The target is a protein from Bacillota annotated as a bacteriocin, and the sequence used may be a single domain of it. Its binding site spans helices and loops, mixing aromatic side chains with charged and polar ones.

Target sequence: MISFLIGILSGCSHTTSTHTIQKDLSKDQIIETNYDDVLKKINQKEDFVLYIGRPDCKDCQEFEPYLKKYLKKNKGVYLYYFNIKEYRDQANSQEATKKEKSRYNQMRKKLDFSWTPTLKLVINGKFVDQYTFLDEDYYSLPSKKQKEKKQDYIDKLSSWLDQIYQD

Starting design, a 79-residue, three-helix minibinder: MTPKERREALNFALRLAKNAGQQILQRGDPEQALVVLERQLNKVIEAARGTGEEQRVRARAQEIRQQVEGLVAEYLAQQ

Predicted starting complex, target first:
């Protein structure tokens, strides 16, 4: 009888380690980076949010005003922007070598993404969570349902970032 | 579900799959357009498996695949 109650309280009092990032007012809120620097951050086990995007992606173009609105309201939130356009364009060109296609495919596999824009939470050298603006489930809805659901996808950005960053 | 209701539901699901592929392409992602299209079409084919609609759904899915592949080729030619 007593051990049963102790087991319940121990489970209830156990706090799952939160993987949070300290807000930092000294940093620019969108910090441009590159693939080599991302790999260095991962190898050094730095905790960070990685924004994977490209400027010619219409979903990225639609997403960025919502991200910037959030950042304006949440000073000290910062993330690292990796622009994949060069890698993707090289791999998709008609003159692309097998090496260029393999480089892009290895990068997608290493960073574990298939959509842009994608935000990745990296903690202790590991990808532990992600946020995608619009996804396959969204695009598979009827057009009326897409209009009804789009705000939910936008609202998820704020809740996702709120859970990660602390003062 | 009646056979007519099943046919109409499968037809609607095929249109949704095509629409998903077309929208993703219009957003500038031909690679994901084809990946999502194929996945969604396969879901409709699986839903038709073992029904009297399976052969028809497979044929319609192939037509949709060819149509969207053509749109992707046109998109890439205009980049």
């Amino acid at each position: 009888m007593i051990s049963f109650l102790i087991g319940i309280l121990s489970g209830c009092s156990h706090t799952t380690s939160t993987h949070t990032i300290q807000k930092d007012l000294s940093k620019d809120q969108i910090i441009e980076t590159n693939y080599d620097d991302v790999l260095k951050k991962i190898n050094q086990k730095e905790d960070f949010v990685l924004y994977i995007g490209r400027p010619d992606c219409k979903d990225c173009q639609e997403f960025e005003p919502y991200l910037k609105k959030y950042l304006k309201k949440n000073k000290g939130v910062y993330l690292y922007y990796f622009n994949i356009k060069e890698y993707r364009d090289q791999a998709n060109s008609q003159e692309a070598t097998k090496k260029e296609k393999s480089r892009y495919n290895q990068m997608r596999k290493k960073l574990d993404f298939s959509w842009t824009p994608t935000l990745k939470l990296v903690i202790n050298g590991k990808f532990v969570d992600q946020y995608t603006f619009l996804d396959e489930d969204y695009y598979s809805l009827p057009s009326k349902k897409q209009k009804e659901k789009k705000q939910d996808y936008i609202d998820k950005l704020s809740s996702w970032l709120d859970q990660i960053y602390q003062d | 579900m009646t056979p007519k209701e099943r046919r109409e539901a499968l037809n609607f699901a095929l249109r949704l799959a095509k629409n998903a592929g077309q929208q993703i392409l219009q957003r500038g992602d031909p690679e994901q357009a084809l990946v999502v299209l194929e996945r969604q079409l396969n879901k409709v084919i699986e839903a038709a498996r073992g029904t009297g609609e399976e052969q028809r759904v497979r044929a319609r899915a192939q037509e949709i695949r060819q149509q969207v592949e053509g749109l992707v080729a046109e998109y890439l030619a205009q980049q």

All structures and changes in binding described here are computational predictions, not experimental observations.

At the start, binder helix 1 lies against the target's Tyr139, Pro142 and Trp115, with Arg27 forming salt bridges to the target's Asp59 and Glu62. Helix 2 meets the target's Arg88, Asn92, Glu136 and Ser140. Each step changes binder residues in the template, the best design up to that point, and is compared with it.

## Step 1: positions 3, 18 and 32

Proline 3 changes to lysine, lysine 18 to methionine and glutamine 32 to methionine, and the modelled interface improves. Positions 3 and 18, in helix 1, have no stable target contact before or after. In helix 2, Gln32 only grazes the target's Ser114 and Trp115, whereas Met32 packs against them. A flexible, nonpolar side chain plausibly suits the tryptophan ring, although no change is tested alone. All three enter the template.

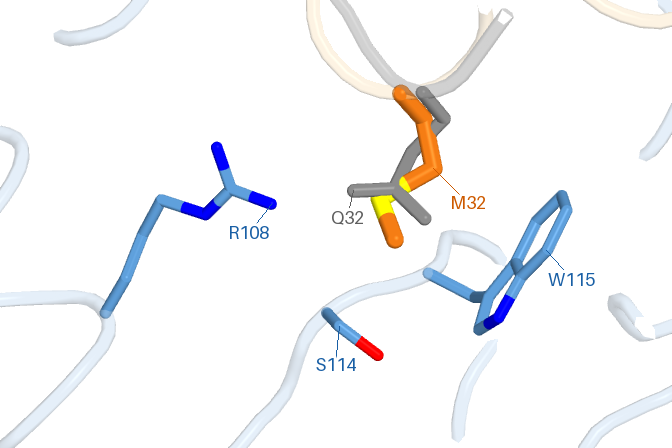
Glutamine 32 to methionine, with the old side chain in gray, the new one in orange and target Arg108, Ser114 and Trp115 in blue. These views use one predicted model apiece and draw its polar contacts as dashes; the text counts only contacts that most of the models share.

## Step 2: position 20

With alanine 20 changed to aspartate, the modelled interface deteriorates sharply. Ala20, in helix 1, rests against the target's Tyr139, and the variant has no reliable predicted pose. A larger, charged group probably fits poorly where a methyl meets an aromatic ring. Alanine stays.

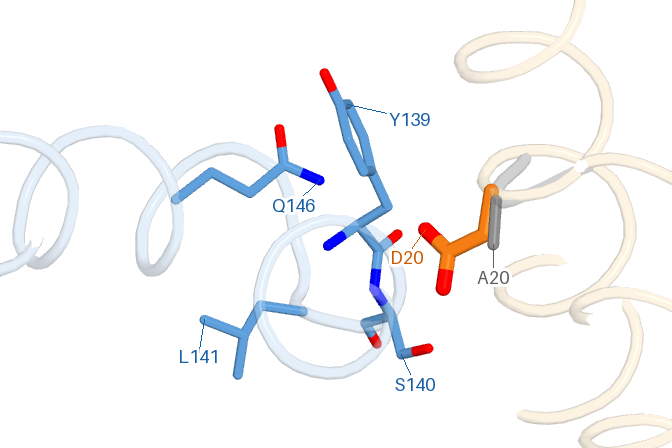
Alanine 20 to aspartate, overlaid on the template's pose, near target Tyr139, Ser140, Leu141 and Gln146.

## Step 3: positions 31, 32 and 39

Changing glutamate 31 to valine, methionine 32 to aspartate and arginine 39 to glutamate makes the modelled interface deteriorate severely. The binder can no longer be placed with confidence. In the template, these helix 2 residues respectively pair with the target's Arg88, pack against its Ser114 and Trp115, and pair with its Glu136. Lost salt bridges, a charge beside the tryptophan and repulsion from Glu136 could each contribute. None of the changes is kept.

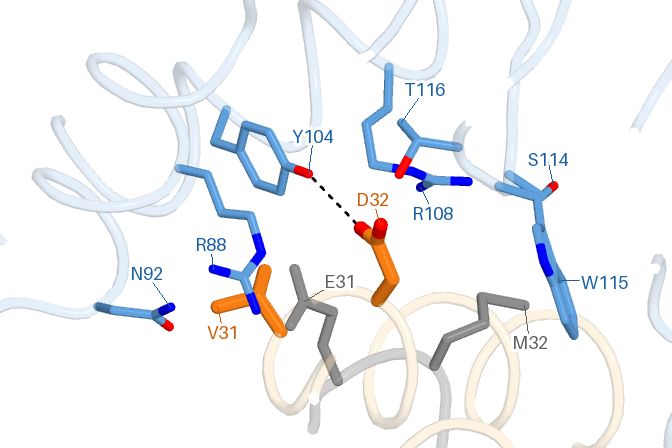
Methionine 32 to aspartate and glutamate 31 to valine, with target Arg88, Asn92, Arg108 and Trp115.

## Step 4: position 27

Arginine 27 becomes asparagine, and the modelled interface improves. At the end of helix 1, Arg27 lies along the target's Lys58, Asp59 and Tyr139 and forms salt bridges with Asp59 and Glu62. Asn27 instead hydrogen bonds to the target backbone at Lys58, Asp59 and Thr116, still touches Asp59, and bonds through its own backbone to Arg54. The short amide may fit this recess more closely than a long, charged side chain.

Elsewhere, binder Pro30, Met32 and Tyr75 gain contacts with target Asn92, Arg108 and Arg88, respectively, while Ile24 loses its packing against Trp115. Asn27 joins the template.

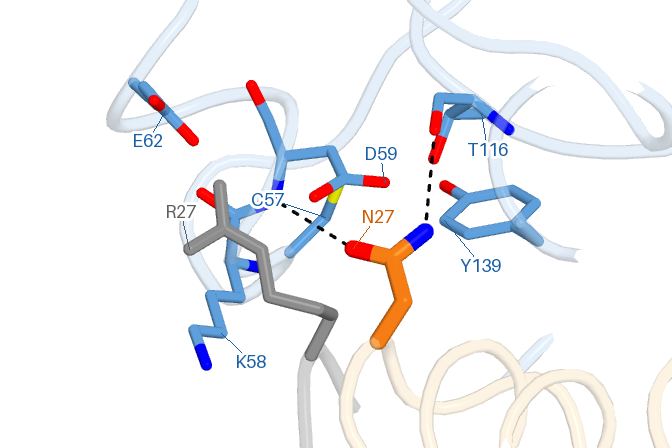
Arginine 27 to asparagine, among target Lys58, Asp59, Glu62, Thr116 and Tyr139.

## Step 5: positions 12, 28 and 52

When phenylalanine 12 changes to arginine, glycine 28 to aspartate and glycine 52 to alanine, the modelled interface deteriorates markedly. Phe12, in helix 1, covers the target's Pro142, which Arg12 fails to do. Loop position 28 keeps its backbone hydrogen bonds to target Arg54 and Arg88, and loop position 52 stays away from the target. Binder Asn27 also loses its bond to target Thr116. Lost nonpolar packing is one possible cause, and strain from replacing loop glycines is another. The template stands.

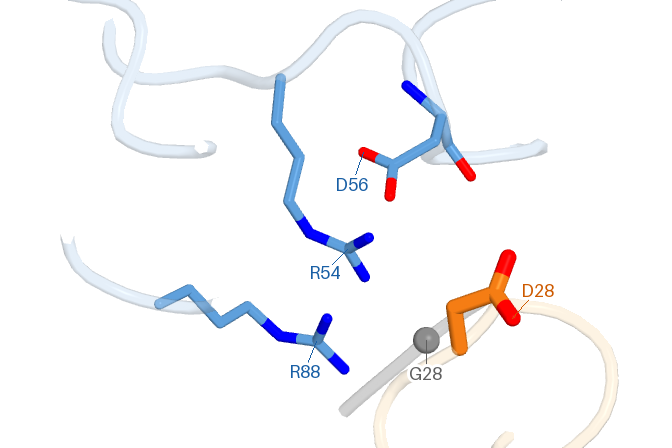
Glycine 28 to aspartate, beside target Arg54, Asp56 and Arg88.

## Step 6: position 78

Glutamine 78 to tryptophan brings a large deterioration in the modelled interface. Gln78, late in helix 3, just brushes the target's Gln94, and Trp78 finds no lasting partner. Binder Ala77, Asn27 and Met32 lose contacts with target Gln94, Thr116 and Arg108, respectively, although Ile24 regains Trp115. The bulky ring may shift the binder's seating, but the local contacts do not explain so large an effect. Glutamine is retained.

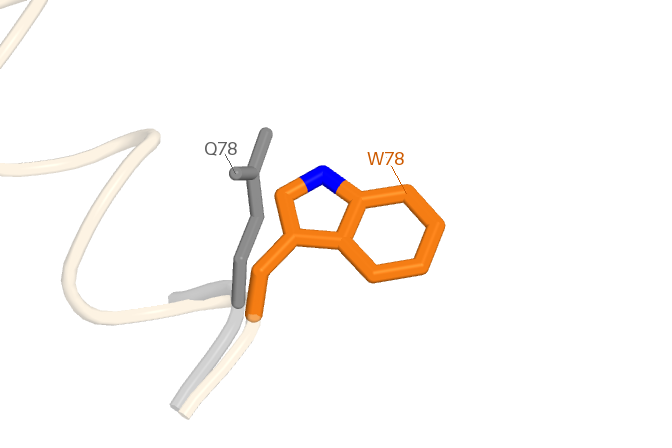
Glutamine 78 to tryptophan, with no target residue near enough to be drawn.

## Step 7: position 36

After valine 36 is changed to asparagine, the modelled interface deteriorates steeply. Val36, in helix 2, packs against the target's Trp115 and Glu136, and the variant's placement is uncertain. An amide is probably a poor substitute for a nonpolar side chain between the tryptophan ring and the glutamate's carbon chain. Valine remains.

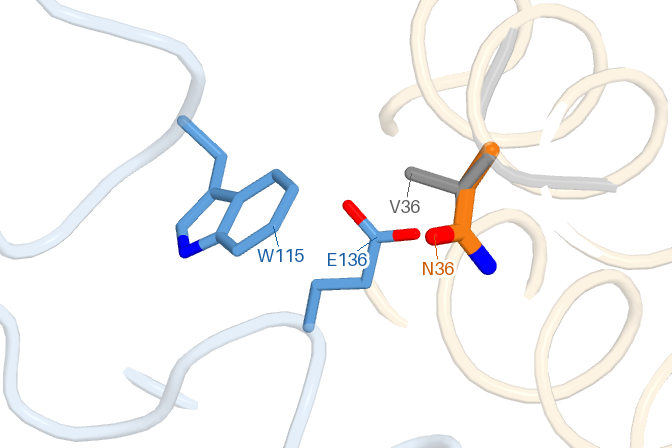
Valine 36 to asparagine, superimposed on the template's pose, with target Trp115 and Glu136.

## Step 8: position 30

Proline 30 changes to leucine, and the modelled interface improves. At the start of helix 2, Pro30 packs against the target's Asn92, whereas Leu30 only skims Asn92 and Arg88. Binder Ile24 regains target Trp115, and Glu31 replaces Met32 against target Arg108. Binder Gly28 and Gln79 lose hydrogen bonds to target Arg54 and Arg88, respectively. Leucine's own contacts do not account for the gain, which may come from freeing the backbone to settle differently. Leu30 is carried forward.

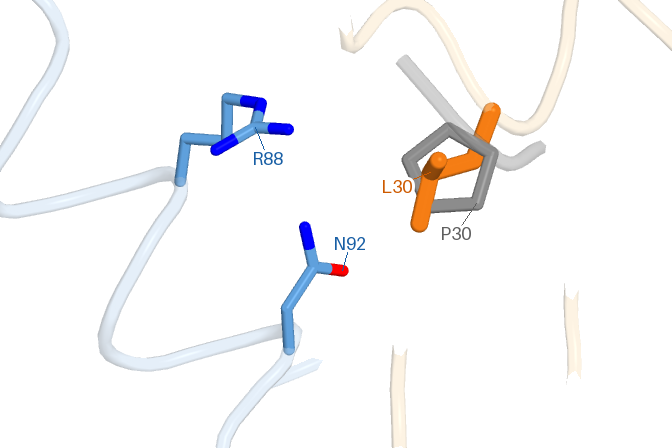
Proline 30 to leucine, next to target Arg88 and Asn92.

## Step 9: positions 16, 20 and 75

Leucine 16 to glutamine, alanine 20 to arginine and tyrosine 75 to valine together make the modelled interface deteriorate greatly. No dependable pose emerges. In the template, Leu16 and Ala20 of helix 1 sit against the target's Pro142 and Tyr139, and Tyr75 of helix 3 hydrogen bonds to its Arg88. The changes make a nonpolar face polar, add bulk at position 20 and remove a hydroxyl, and any of these could be responsible. All are discarded.

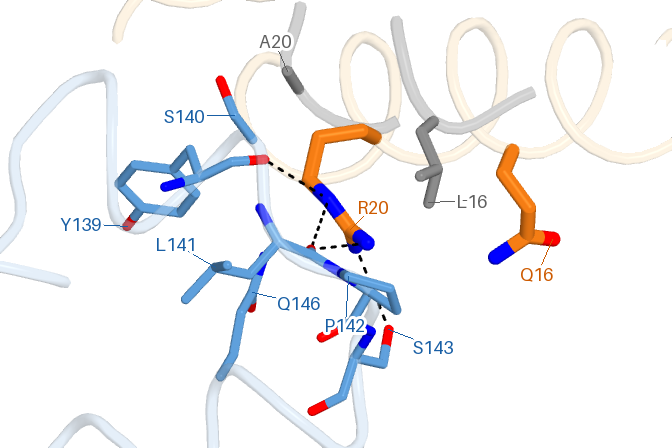
Alanine 20 to arginine and leucine 16 to glutamine, facing target Tyr139, Pro142 and Gln146.

## Step 10: positions 27, 31 and 76

Asparagine 27 reverts to arginine, glutamate 31 changes to aspartate and leucine 76 to glutamate, and the modelled interface deteriorates substantially. Arg27 recovers its salt bridges with target Asp59 and Glu62 but gives up the backbone bonds to Asp59 and Thr116. Asp31 pairs with target Arg88 instead of packing against Arg108. In helix 3, Glu76 loses the contact that leucine makes with target Asn92. The added salt bridges apparently fail to offset the losses, in line with step 4, though the changes cannot be separated. The template is unchanged.

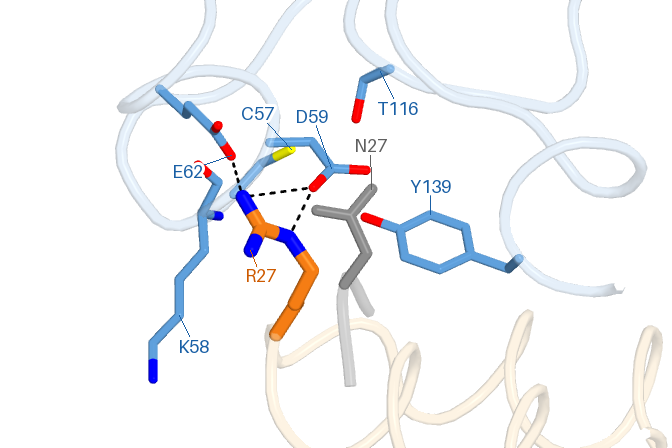
Asparagine 27 to arginine, with target Lys58, Asp59, Glu62, Thr116 and Tyr139.

## Step 11: position 29

Changing aspartate 29 to serine causes the modelled interface to deteriorate severely. Asp29, in the loop joining helices 1 and 2, lies against the target's Trp115, and with serine the predicted pose is unreliable. The smaller side chain may lose this contact. Aspartate also often caps the start of a helix, so the loop's shape may be affected. Asp29 stays.

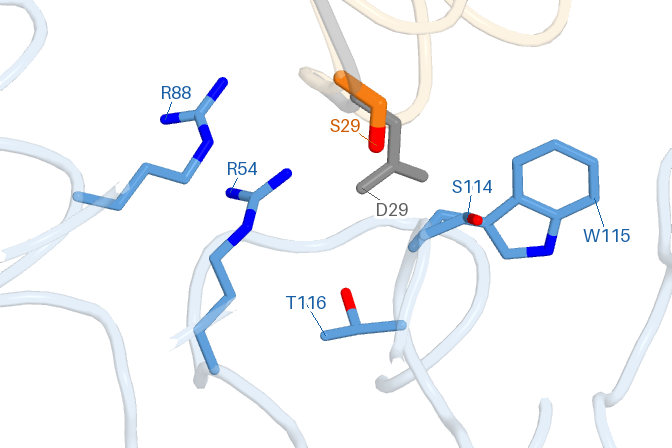
Aspartate 29 to serine, near target Arg54, Arg88 and Trp115.

## Step 12: position 27

With asparagine 27 changed to glutamate, the modelled interface deteriorates sharply. Asn27 bonds to the target backbone at Lys58, Asp59 and Thr116, whereas the variant cannot be confidently docked. Glutamate is longer, lacks the amide's hydrogen bond donor and would bring negative charge close to the target's Asp59, all likely disadvantages here. Asparagine is kept.

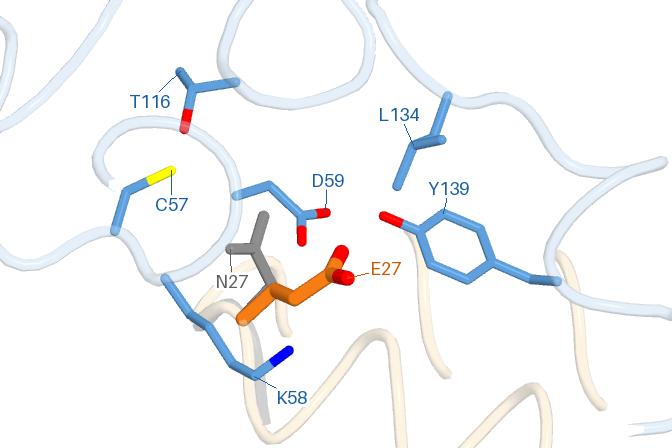
Asparagine 27 to glutamate, overlaid on the template's pose, with target Lys58, Asp59, Thr116 and Tyr139.

## Step 13: position 24

Isoleucine 24 becomes lysine, and the modelled interface deteriorates heavily. Ile24, in helix 1, nestles against the target's Trp115 and Tyr139, and the lysine variant has no well-defined pose. Replacing a branched hydrocarbon with a charged chain probably spoils the packing in this aromatic patch. The change is dropped.

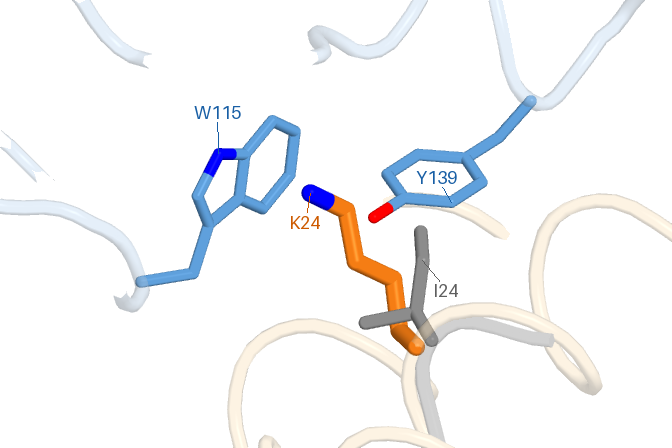
Isoleucine 24 to lysine, superimposed on the template's pose, with target Trp115 and Tyr139.

## Step 14: position 75

Tyrosine 75 to histidine produces a large deterioration in the modelled interface. Tyr75 hydrogen bonds to the target's Arg88, whereas His75 has no persistent target contact, probably because it is too short. Binder Ala77 also loses its backbone bond to target Gln94, and Glu31 trades packing against target Arg108 for a salt bridge. Tyrosine remains.

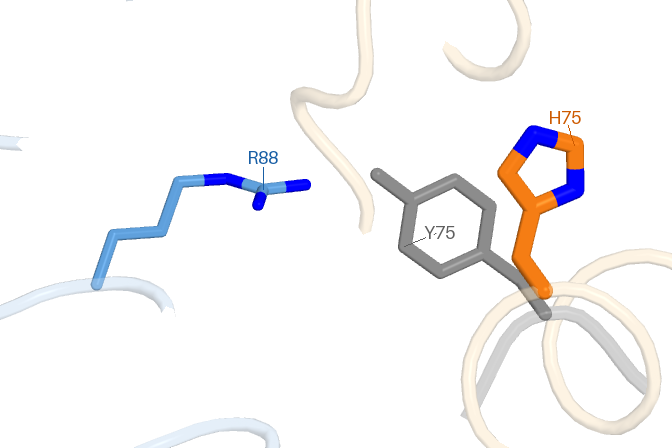
Tyrosine 75 to histidine, with target Arg88.

## Step 15: position 75

When tyrosine 75 changes to phenylalanine, the modelled interface deteriorates, though less than with histidine. Phe75 only grazes the target's Arg88, and binder Glu31 no longer packs against target Arg108. Since only the hydroxyl is removed, its hydrogen bond appears to matter. The milder loss suggests that the six-membered ring also helps, perhaps by holding helix 3 in place. The template keeps Tyr75.

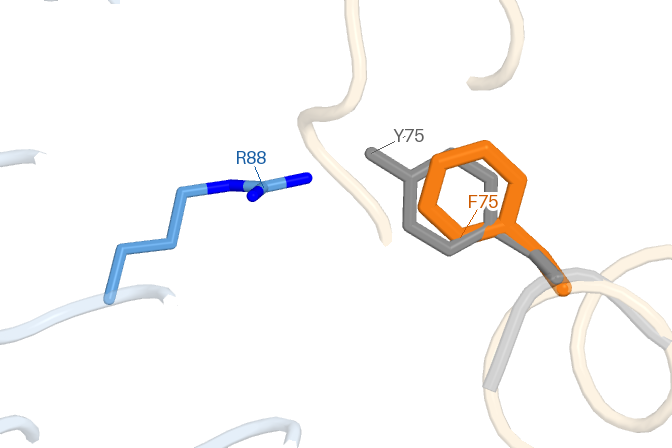
Tyrosine 75 to phenylalanine, with target Arg88.

## Step 16: positions 27, 31 and 40

Asparagine 27 changes to phenylalanine, glutamate 31 to glutamine and glutamine 40 to isoleucine, and the modelled interface deteriorates drastically. The prediction yields no trustworthy pose. Phenylalanine cannot reproduce the side-chain bonds of Asn27 to the target backbone, and Gln31 removes a negative charge beside target Arg108. In helix 2, isoleucine cannot hydrogen bond to target Glu136 and Ser140 as Gln40 does. The share of each is unresolved, and none is adopted.

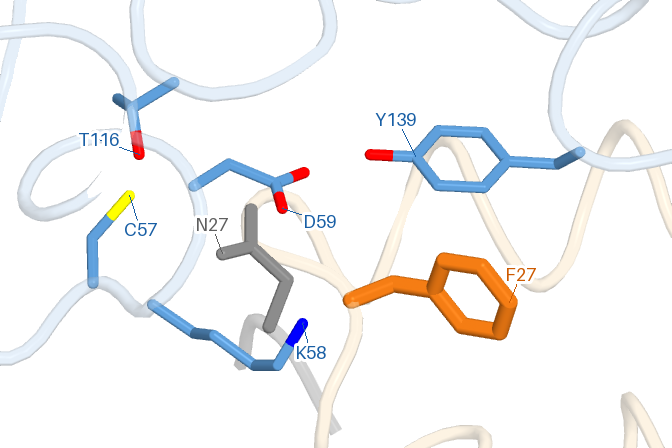
Asparagine 27 to phenylalanine, overlaid on the template's pose, with target Lys58, Asp59, Thr116 and Tyr139.

## Step 17: positions 20, 23 and 39

After alanine 20 is changed to leucine, glutamine 23 to valine and arginine 39 to lysine, the modelled interface deteriorates markedly. The binder's position becomes uncertain. In the template, Ala20 and Gln23 lie against the target's Tyr139, Gln23 hydrogen bonds to its Gln146, and Arg39 pairs with its Glu136. Leucine may crowd the tyrosine, valine has no polar group, and lysine keeps the charge with less reach. Every replacement of Ala20 tried so far is larger and fares badly, but only aspartate is tested alone. The template stands.

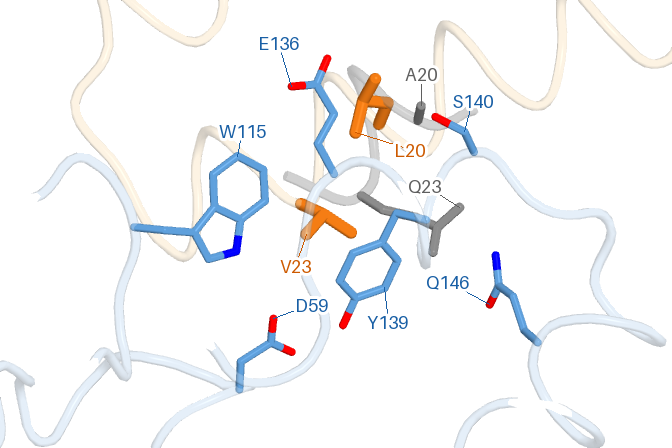
Alanine 20 to leucine and glutamine 23 to valine, near target Tyr139, Ser140 and Gln146.

## Step 18: positions 21, 36 and 76

Glycine 21 to alanine, valine 36 to isoleucine and leucine 76 to glutamate make the modelled interface deteriorate substantially. Position 21, in helix 1, stays out of contact with the target. Ile36 keeps valine's packing against target Glu136 and adds Trp115. Glu76 leaves target Asn92 and only brushes Gln94, while binder Asn27 and Glu31 lose contacts with target Thr116 and Arg108. Glu76 also features in step 10, which makes it a suspect, but added bulk at 21 or 36 could contribute. None of the changes is retained.

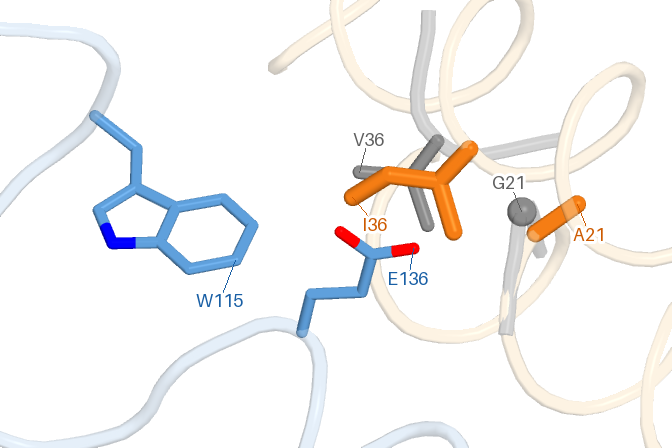
Valine 36 to isoleucine and glycine 21 to alanine, with target Trp115 and Glu136.

## The resulting design

The best design is the template from step 8, which differs from the start by Lys3, Met18, Asn27, Leu30 and Met32. Its modelled interface is greatly improved and is predicted with confidence.

Final sequence: MTKKERREALNFALRLAMNAGQQILQNGDLEMALVVLERQLNKVIEAARGTGEEQRVRARAQEIRQQVEGLVAEYLAQQ

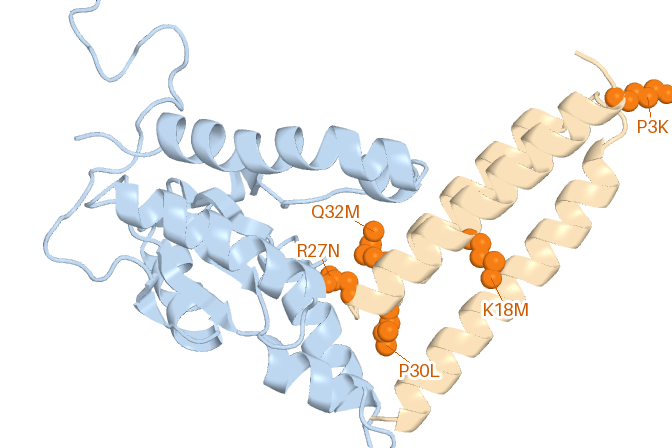
The whole final complex, with the target in pale blue, the binder in pale orange and side chains that differ from the start as orange spheres.

## What the target asks of a binder

The predictions favor a nonpolar face against the target's Trp115, Tyr139 and Glu136, with a small residue at binder position 20 and compact hydrophobic side chains at 24 and 36. Single charged or polar replacements at these positions are all strongly disfavored. Met32 against target Trp115, Phe12 and Leu16 over Pro142, and Leu76 against Asn92 extend the packing, although they are tested only alongside other changes.

Polar contacts appear to depend on exact fit. At binder position 27, asparagine bonding to the target backbone is preferred to arginine with its salt bridges, and far preferred to glutamate. Position 75 favors tyrosine, whose hydroxyl can reach target Arg88. The binder's loop does better with aspartate than serine at 29, and helix 2 with leucine than proline at 30. Binder Gln23, Arg39 and Gln40 supply partners for target Gln146, Glu136 and Ser140, with their individual importance untested.

The predictions argue against putting charge into the aromatic patch, placing an acid beside target Asp59, shortening Tyr75 or adding tryptophan at binder position 78. They also suggest that an extra salt bridge is no substitute for close packing and well-placed hydrogen bonds.